# Tuning a minibinder for a clostridial helix-turn-helix protein

The target is a helix-turn-helix domain-containing protein from Clostridia.

Target sequence: MYDDKAKIRDELIMTLTAELPVMRARLGMSQEVMASAIGVSRQTYSAIETRTKKMSWTMFMALIAVLDMNEATSVMLDQIPDFIQTIRQLTEKK

Starting minibinder: SAERRAFLKAGVVAAWYERYKKRGKSFAKARRNVQIVLNLSDDEFARLKEIADEHFSFEDDPDFNPDDFADDAKLEEVLARIRRRNQ

A model of the two together, with the target as the first chain:
């Protein structure tokens, strides 16, 4: 049986991936600058934005934190229904 | 909210430690790097590390690939830029 956590993580990853170009543009950041902020190569970051490579969960968490540190994109994260609450539920140990 | 930011920052602390653990690299570097990236005092780091250890696990990250991360030289270049911006 599939792990329910893995399915939910994939849905969150897909949601963030779809919003990444808009959120990065809101920050005024190039792909290279955003890639540098989370410690990945620009080639890897570009592949994530074009969906040719799937974002890992560790990259997801780093990107979310970067976006939440800036008020403009923190507000955008709040507008995604249940997004932050779901992240908390997935990461908290029972 | 301040509580949410602390939780997400703790997640970043855990992610940086996991990255270094899987690459067989020093946790001292992981600590230094995350303190720079998040602009954390020693006290803030200690608090976030406690939250990270209590609440976060990355053992189930099947898409993690250590080859995706920038090499150490590039990472030090990025961190130097972040330090300058925080001053």

Every structure and outcome here is a computed prediction, and none has been tested in the lab.

## Helices 1 and 4

The first design pairs L8F with K74E, and here's the deal: it is predicted to bind the target better. In binder helix 1, Leu8 rests against the target's Ile64 and Asp68. The larger Phe8 keeps both and also reaches Met61, Ala65, Ile84 and Ile87, a nonpolar patch well suited to an aromatic ring.

In helix 4, Lys74 loses its salt bridge to target Glu32, and Glu74 finds no lasting partner. The ring looks like the source of the gain, but the mutations arrive together, so neither can claim it. Both enter the parent sequence, the best design so far and the base for the next.

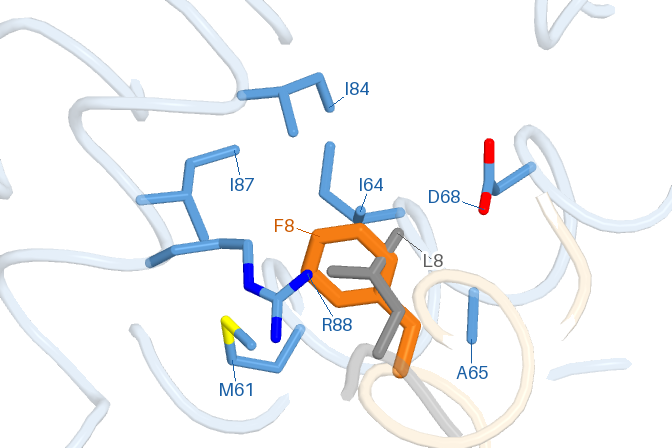
L8F, with the old side chain in gray, the new one in orange, and target residues including Met61, Ile64 and Ile84 in blue. Throughout, dashed lines are the polar contacts of just the one model drawn; the text follows the consensus of the predictions, so the two can differ.

The L75N design is modelled to be about as good a binder as the parent sequence, which stays unchanged. Neither leucine nor asparagine holds a steady target contact from this helix 4 position, so there is probably little to lose.

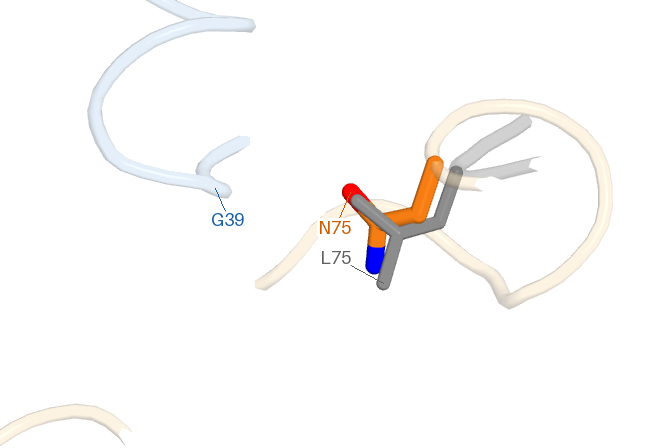
L75N beside target Gly39.

R5M with F7W is a predicted loss for binding. Binder Arg5 hydrogen-bonds to the backbone of target Asp68, while Met5, whose side chain cannot donate that bond, leans on target Met69. Binder Phe7 lies against the target's Arg88, Thr91 and Glu92; Trp7 adds a hydrogen bond to Thr91 but leaves Arg88. Either trade could be the costly one, and neither is kept.

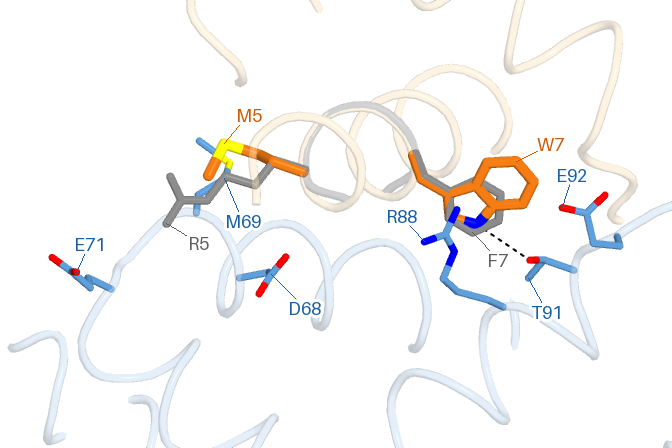
R5M and F7W with target Asp68, Met69, Arg88, Thr91 and Glu92.

If F7G and R81Q are introduced, the computed verdict for binding is severe impairment. Gly7 has none of the ring's contacts, and the salt bridge from binder Glu3 to target Arg88 also disappears. Binder position 81 has no stable partner before or after. That points toward F7G, especially as glycine tends to destabilize helices, though this rejected pair cannot prove it.

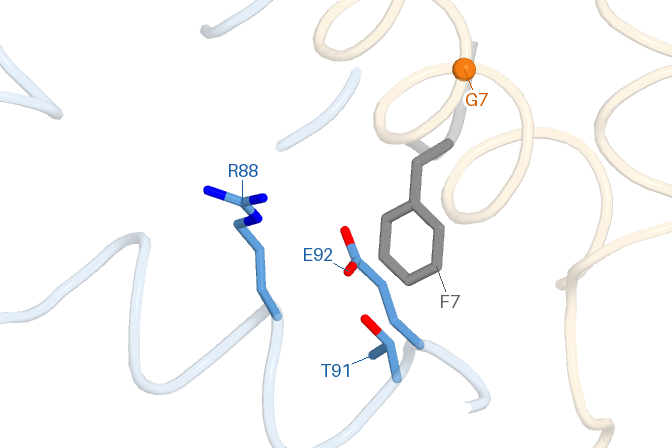
F7G facing target Arg88, Thr91 and Glu92.

Here's the story with F8R: it is expected to bind far worse. Binder Phe8 sits among the target's Met61, Ile64, Ile84 and Ile87, where burying a charge would plausibly be expensive. The mutant cannot be placed on the target with confidence, so there are no new contacts to interpret. Phe8 stays.

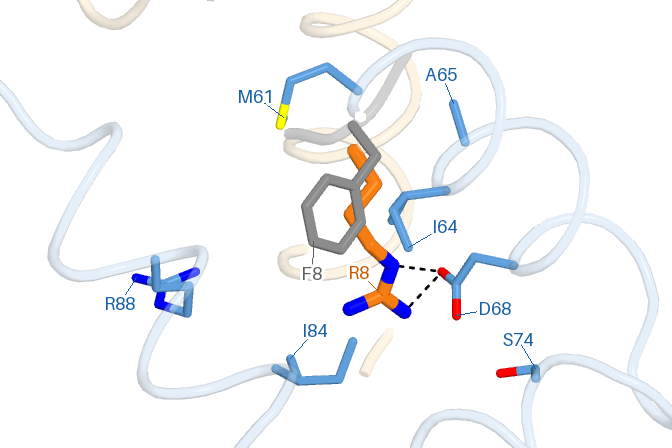
F8R with target residues including Met61, Ile64, Asp68 and Ile84.

As a binder, the R81Y design is predicted to roughly match the parent sequence. Tyr81 settles against target Val33, whereas Arg81 has no regular contact, but the binder's Asp68 stops packing against target Lys53. An extra contact need not mean a net gain, and the mutation is set aside.

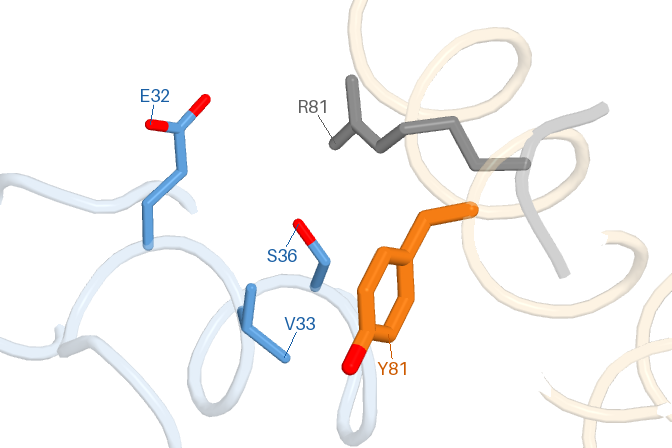
R81Y near target Glu32, Val33 and Ser36.

## Around the loop aspartates

Together, R5Q and D61E are a loss for modelled binding. Binder Gln5 preserves the hydrogen bond to the backbone of target Asp68. The bigger change is in the binder's loop, where Asp61 hydrogen-bonds to the backbone of target Trp57 and Thr58 and to the Thr58 side chain. Glu61 only grazes the target's Arg9 and Trp57.

Glutamate has the same charge but is one carbon longer, which may spoil the fit. With two mutations and shifts elsewhere, including binder Phe8 leaving target Met61, that remains an inference. Both are dropped.

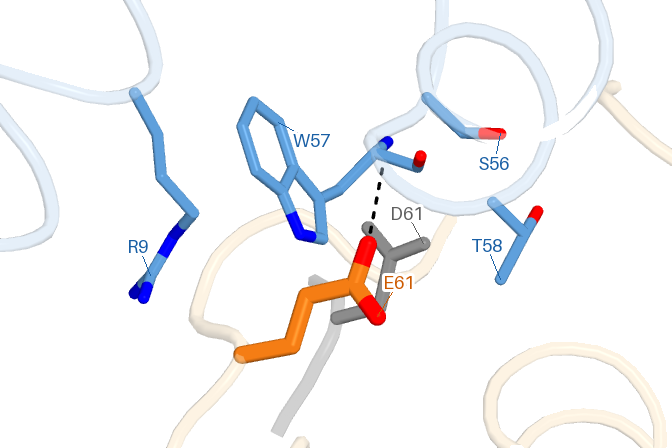
D61E with target Arg9, Ser56, Trp57 and Thr58.

If the binder takes D68S, the forecast is weaker binding. Ser68 retains the backbone hydrogen bond with target Ser41 and still touches Thr44. It gives up aspartate's salt bridge to target Lys53, along with packing against Lys53 and Met59. The charge and reach of aspartate seem to matter here, and the parent sequence keeps it.

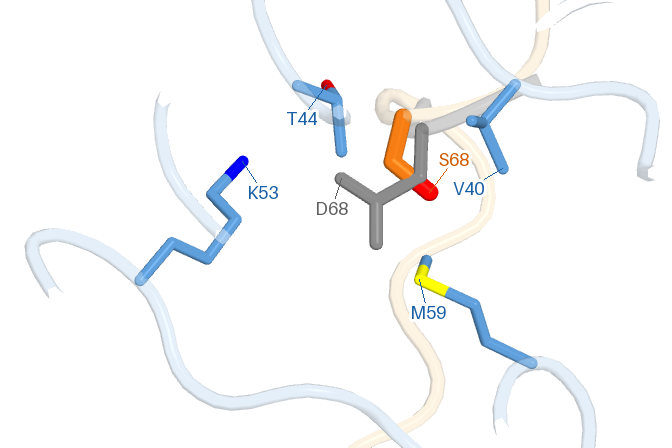
Binder mutation D68S among target Val40, Thr44, Lys53 and Met59.

## Along helix 1

So here's the deal with V12S: it is predicted to bind far better. Binder Val12 only brushes the target's Ala62 and Ala65, and Ser12 makes similarly faint contact with those residues and Met61. Elsewhere, binder Ala15 now meets target Thr58 and binder Arg81 forms a salt bridge with target Glu32, while binder Leu38 eases off target Met69.

A smaller side chain may let the helix settle differently, but the local contacts do not explain so large a gain. Ser12 joins the parent sequence.

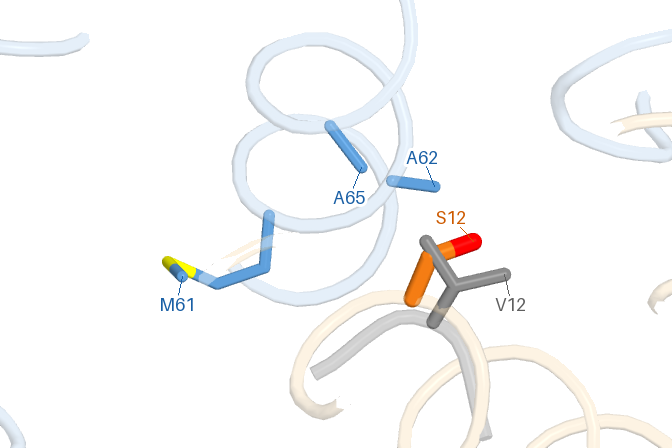
V12S opposite target Met61, Ala62 and Ala65.

Against this target, the R19Q design is a better predicted binder than its parent. Binder Arg19 touches target Gly39 and hydrogen-bonds to its backbone. Gln19 bonds to the backbone of neighboring Ile38 instead, and binder Leu79 picks up a contact with target Ser36. A backbone partner needs no countercharge, so a shorter, neutral side chain may serve more comfortably. Gln19 is carried forward.

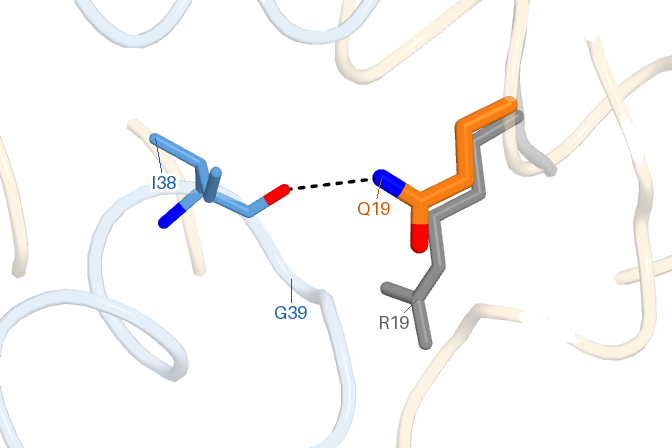
R19Q beside target Ile38 and Gly39.

R5H with F8D is a large loss for computed binding. Binder His5 hydrogen-bonds to target Asp68, replacing arginine's bond to that residue's backbone and its contact with Met69. Asp8 holds none of the ring's contacts, and binder Glu3 loses its salt bridge to target Arg88. A short acid seems poorly suited to a greasy patch bordered by another aspartate, although His5 may share the blame. The pair is discarded.

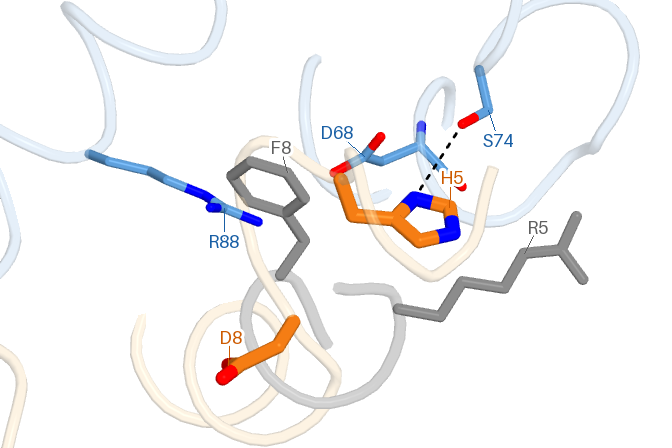
R5H and F8D, with the old binder laid onto the new pose, near target Asp68, Ser74 and Arg88.

If R4Q and F8R go in together, the predicted verdict is impaired binding. Binder Arg4 forms salt bridges with the target's Asp68 and Asp78, hydrogen-bonds to Ser74 and lies against Ile84. Neutral Gln4 surrenders all of this and merely skims target Arg88.

This time Arg8 can be placed: it pairs with target Asp68 and touches Ile64 and Ile84, but misses Met61, Ala65 and Ile87. The new salt bridge apparently cannot cover the combined losses, so the parent sequence stands.

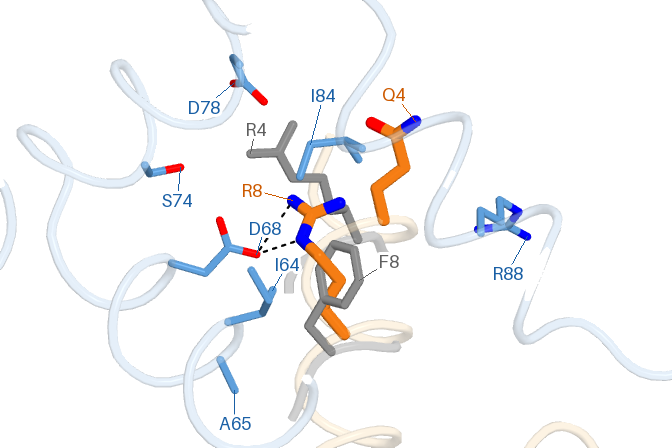
R4Q and F8R with target residues including Ile64, Asp68, Asp78 and Ile84.

## The loop and helices 2 and 4

The story with F56L is that it is expected to bind about the same. In the binder's loop, Phe56 presses against target Met61 and Thr91, whereas Leu56 only just reaches Thr91 and Lys93. Some nearby aromatic packing goes too, but binder Asp53 and His55 gain backbone hydrogen bonds to target Lys93, as does Ser57 to target Thr91. These changes may cancel out. Phe56 remains.

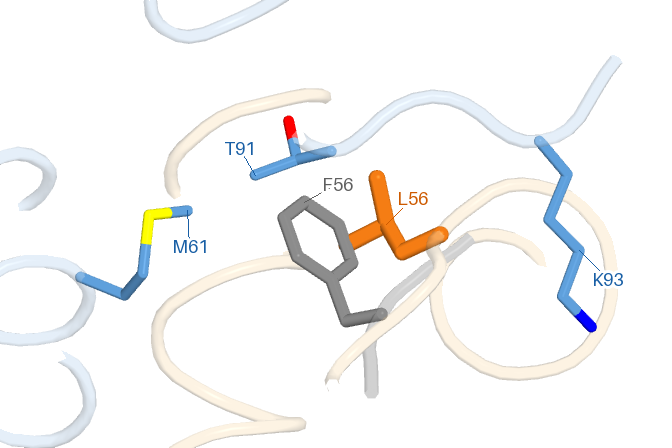
F56L near target Met61, Thr91 and Lys93.

The E74L design is computed to be about as good a binder as the parent sequence. In the current parent, Glu74 has a hydrogen bond to the backbone of target Arg42. Leu74 has no persistent contact, while binder His55 comes to rest against target Glu92 and Lys93. The bond appears dispensable, but with nothing gained, Glu74 stays.

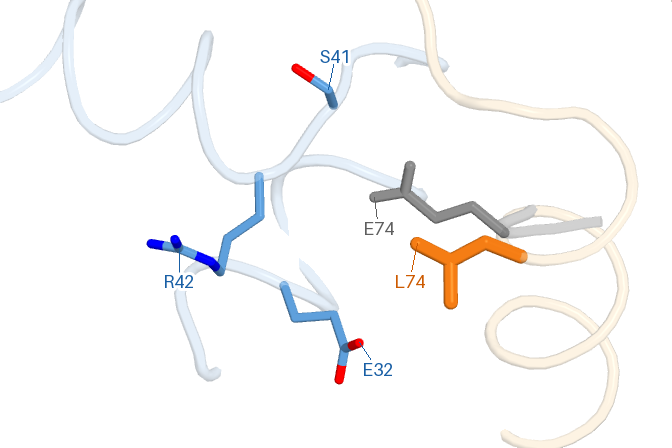
E74L with target Glu32, Ser41 and Arg42.

L38Y is essentially neutral for predicted binding. From binder helix 2, Leu38 makes only glancing contact with target Ala65 and Met69. Tyr38 packs against both, plus Val66, and hydrogen-bonds to the Val66 backbone. Losses elsewhere, including binder Lys9's contact with target Met69, may offset the closer fit. The mutation is not adopted.

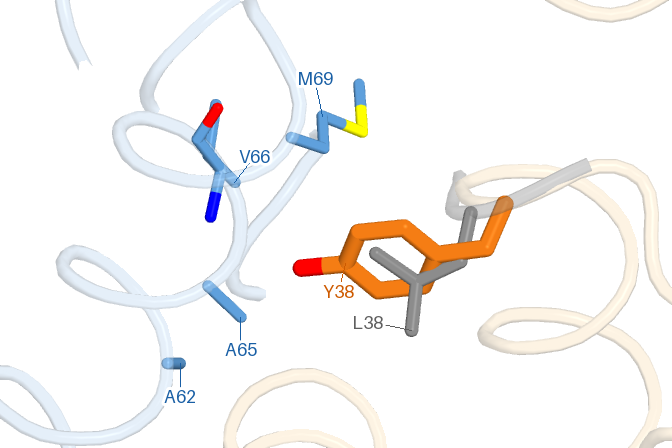
L38Y against target Ala62, Ala65, Val66 and Met69.

If L38M is introduced instead, the modelled verdict for binding is no real change. Flexible Met38 also fits more closely than leucine against target Ala65, Val66 and Met69, and binder Asp60 gains a salt bridge to target Arg9. The contacts do not explain why this brings no benefit. The parent sequence keeps Leu38.

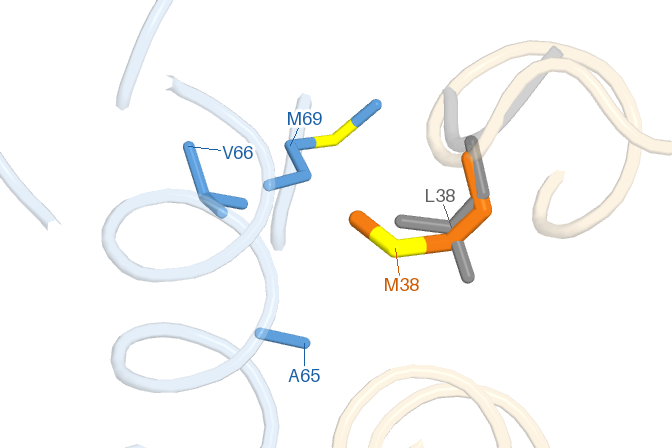
L38M against target Ala65, Val66 and Met69.

Here's the deal with D60E plus I82R: the design is predicted to bind far worse. Binder Asp60 lightly touches target Arg9, and Ile82 sits against target Val33; neither replacement holds a contact. In helix 1, Arg5 also loses its bond to the backbone of target Asp68, and Phe8 leaves target Met61. Swapping a nonpolar contact for a long, charged side chain may disturb how the binder sits, but the effect cannot be separated from D60E. Neither is kept.

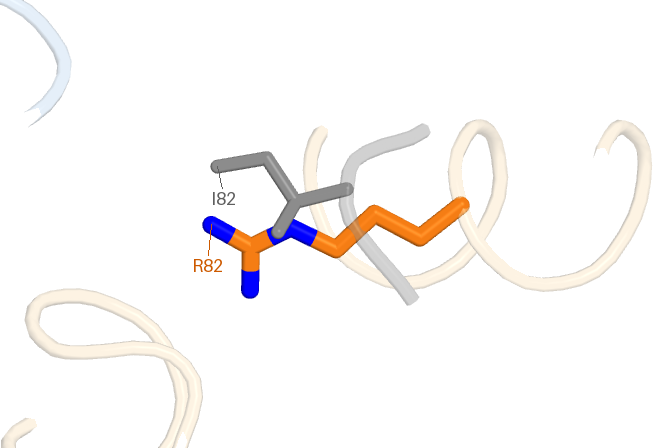
I82R, with the old binder laid onto the new pose and no target residue close enough to draw.

## The whole interface

The best design carries L8F, V12S, R19Q and K74E. It is predicted to bind far better than the starting minibinder, and its interface is modelled with confidence.

Final sequence: SAERRAFFKAGSVAAWYEQYKKRGKSFAKARRNVQIVLNLSDDEFARLKEIADEHFSFEDDPDFNPDDFADDAELEEVLARIRRRNQ

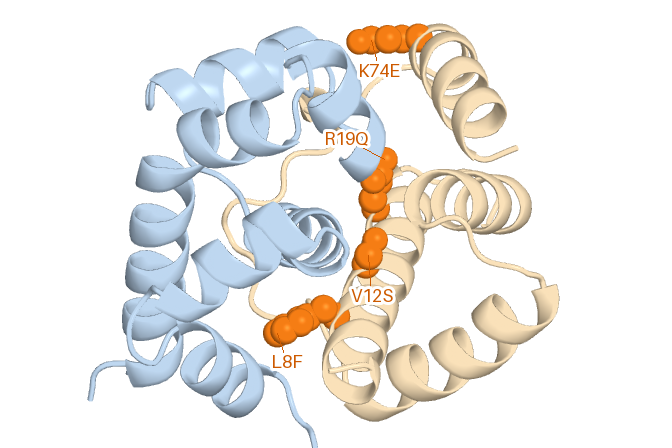
The final complex, with the target in pale blue, the binder in pale orange and the mutated side chains as orange spheres.

The predictions favor a helix 1 that places Phe8 in the target's nonpolar patch around Ile64 and Ile84. Alongside it, Phe7 lies against target Arg88, Arg4 pairs with target Asp68 and Asp78, and Arg5 bonds to the target backbone. The clearest single-mutation gains come farther along the helix, from a small serine at position 12 and a neutral glutamine at 19.

In the binder's loop, the predictions favor aspartate at 68 to pair with target Lys53, and probably at 61 to meet the backbone of target Trp57 and Thr58. Binder positions 38, 56, 74, 75 and 81 tolerate the single substitutions tried, with no predicted reward for extra packing at 38 or 81.

Above all, the predictions argue against a charge at binder position 8. With less certainty, because the evidence comes from paired mutations, they also discourage replacing Arg4, Arg5 or Phe7, lengthening Asp60 or Asp61, and trading nonpolar Ile82 for arginine.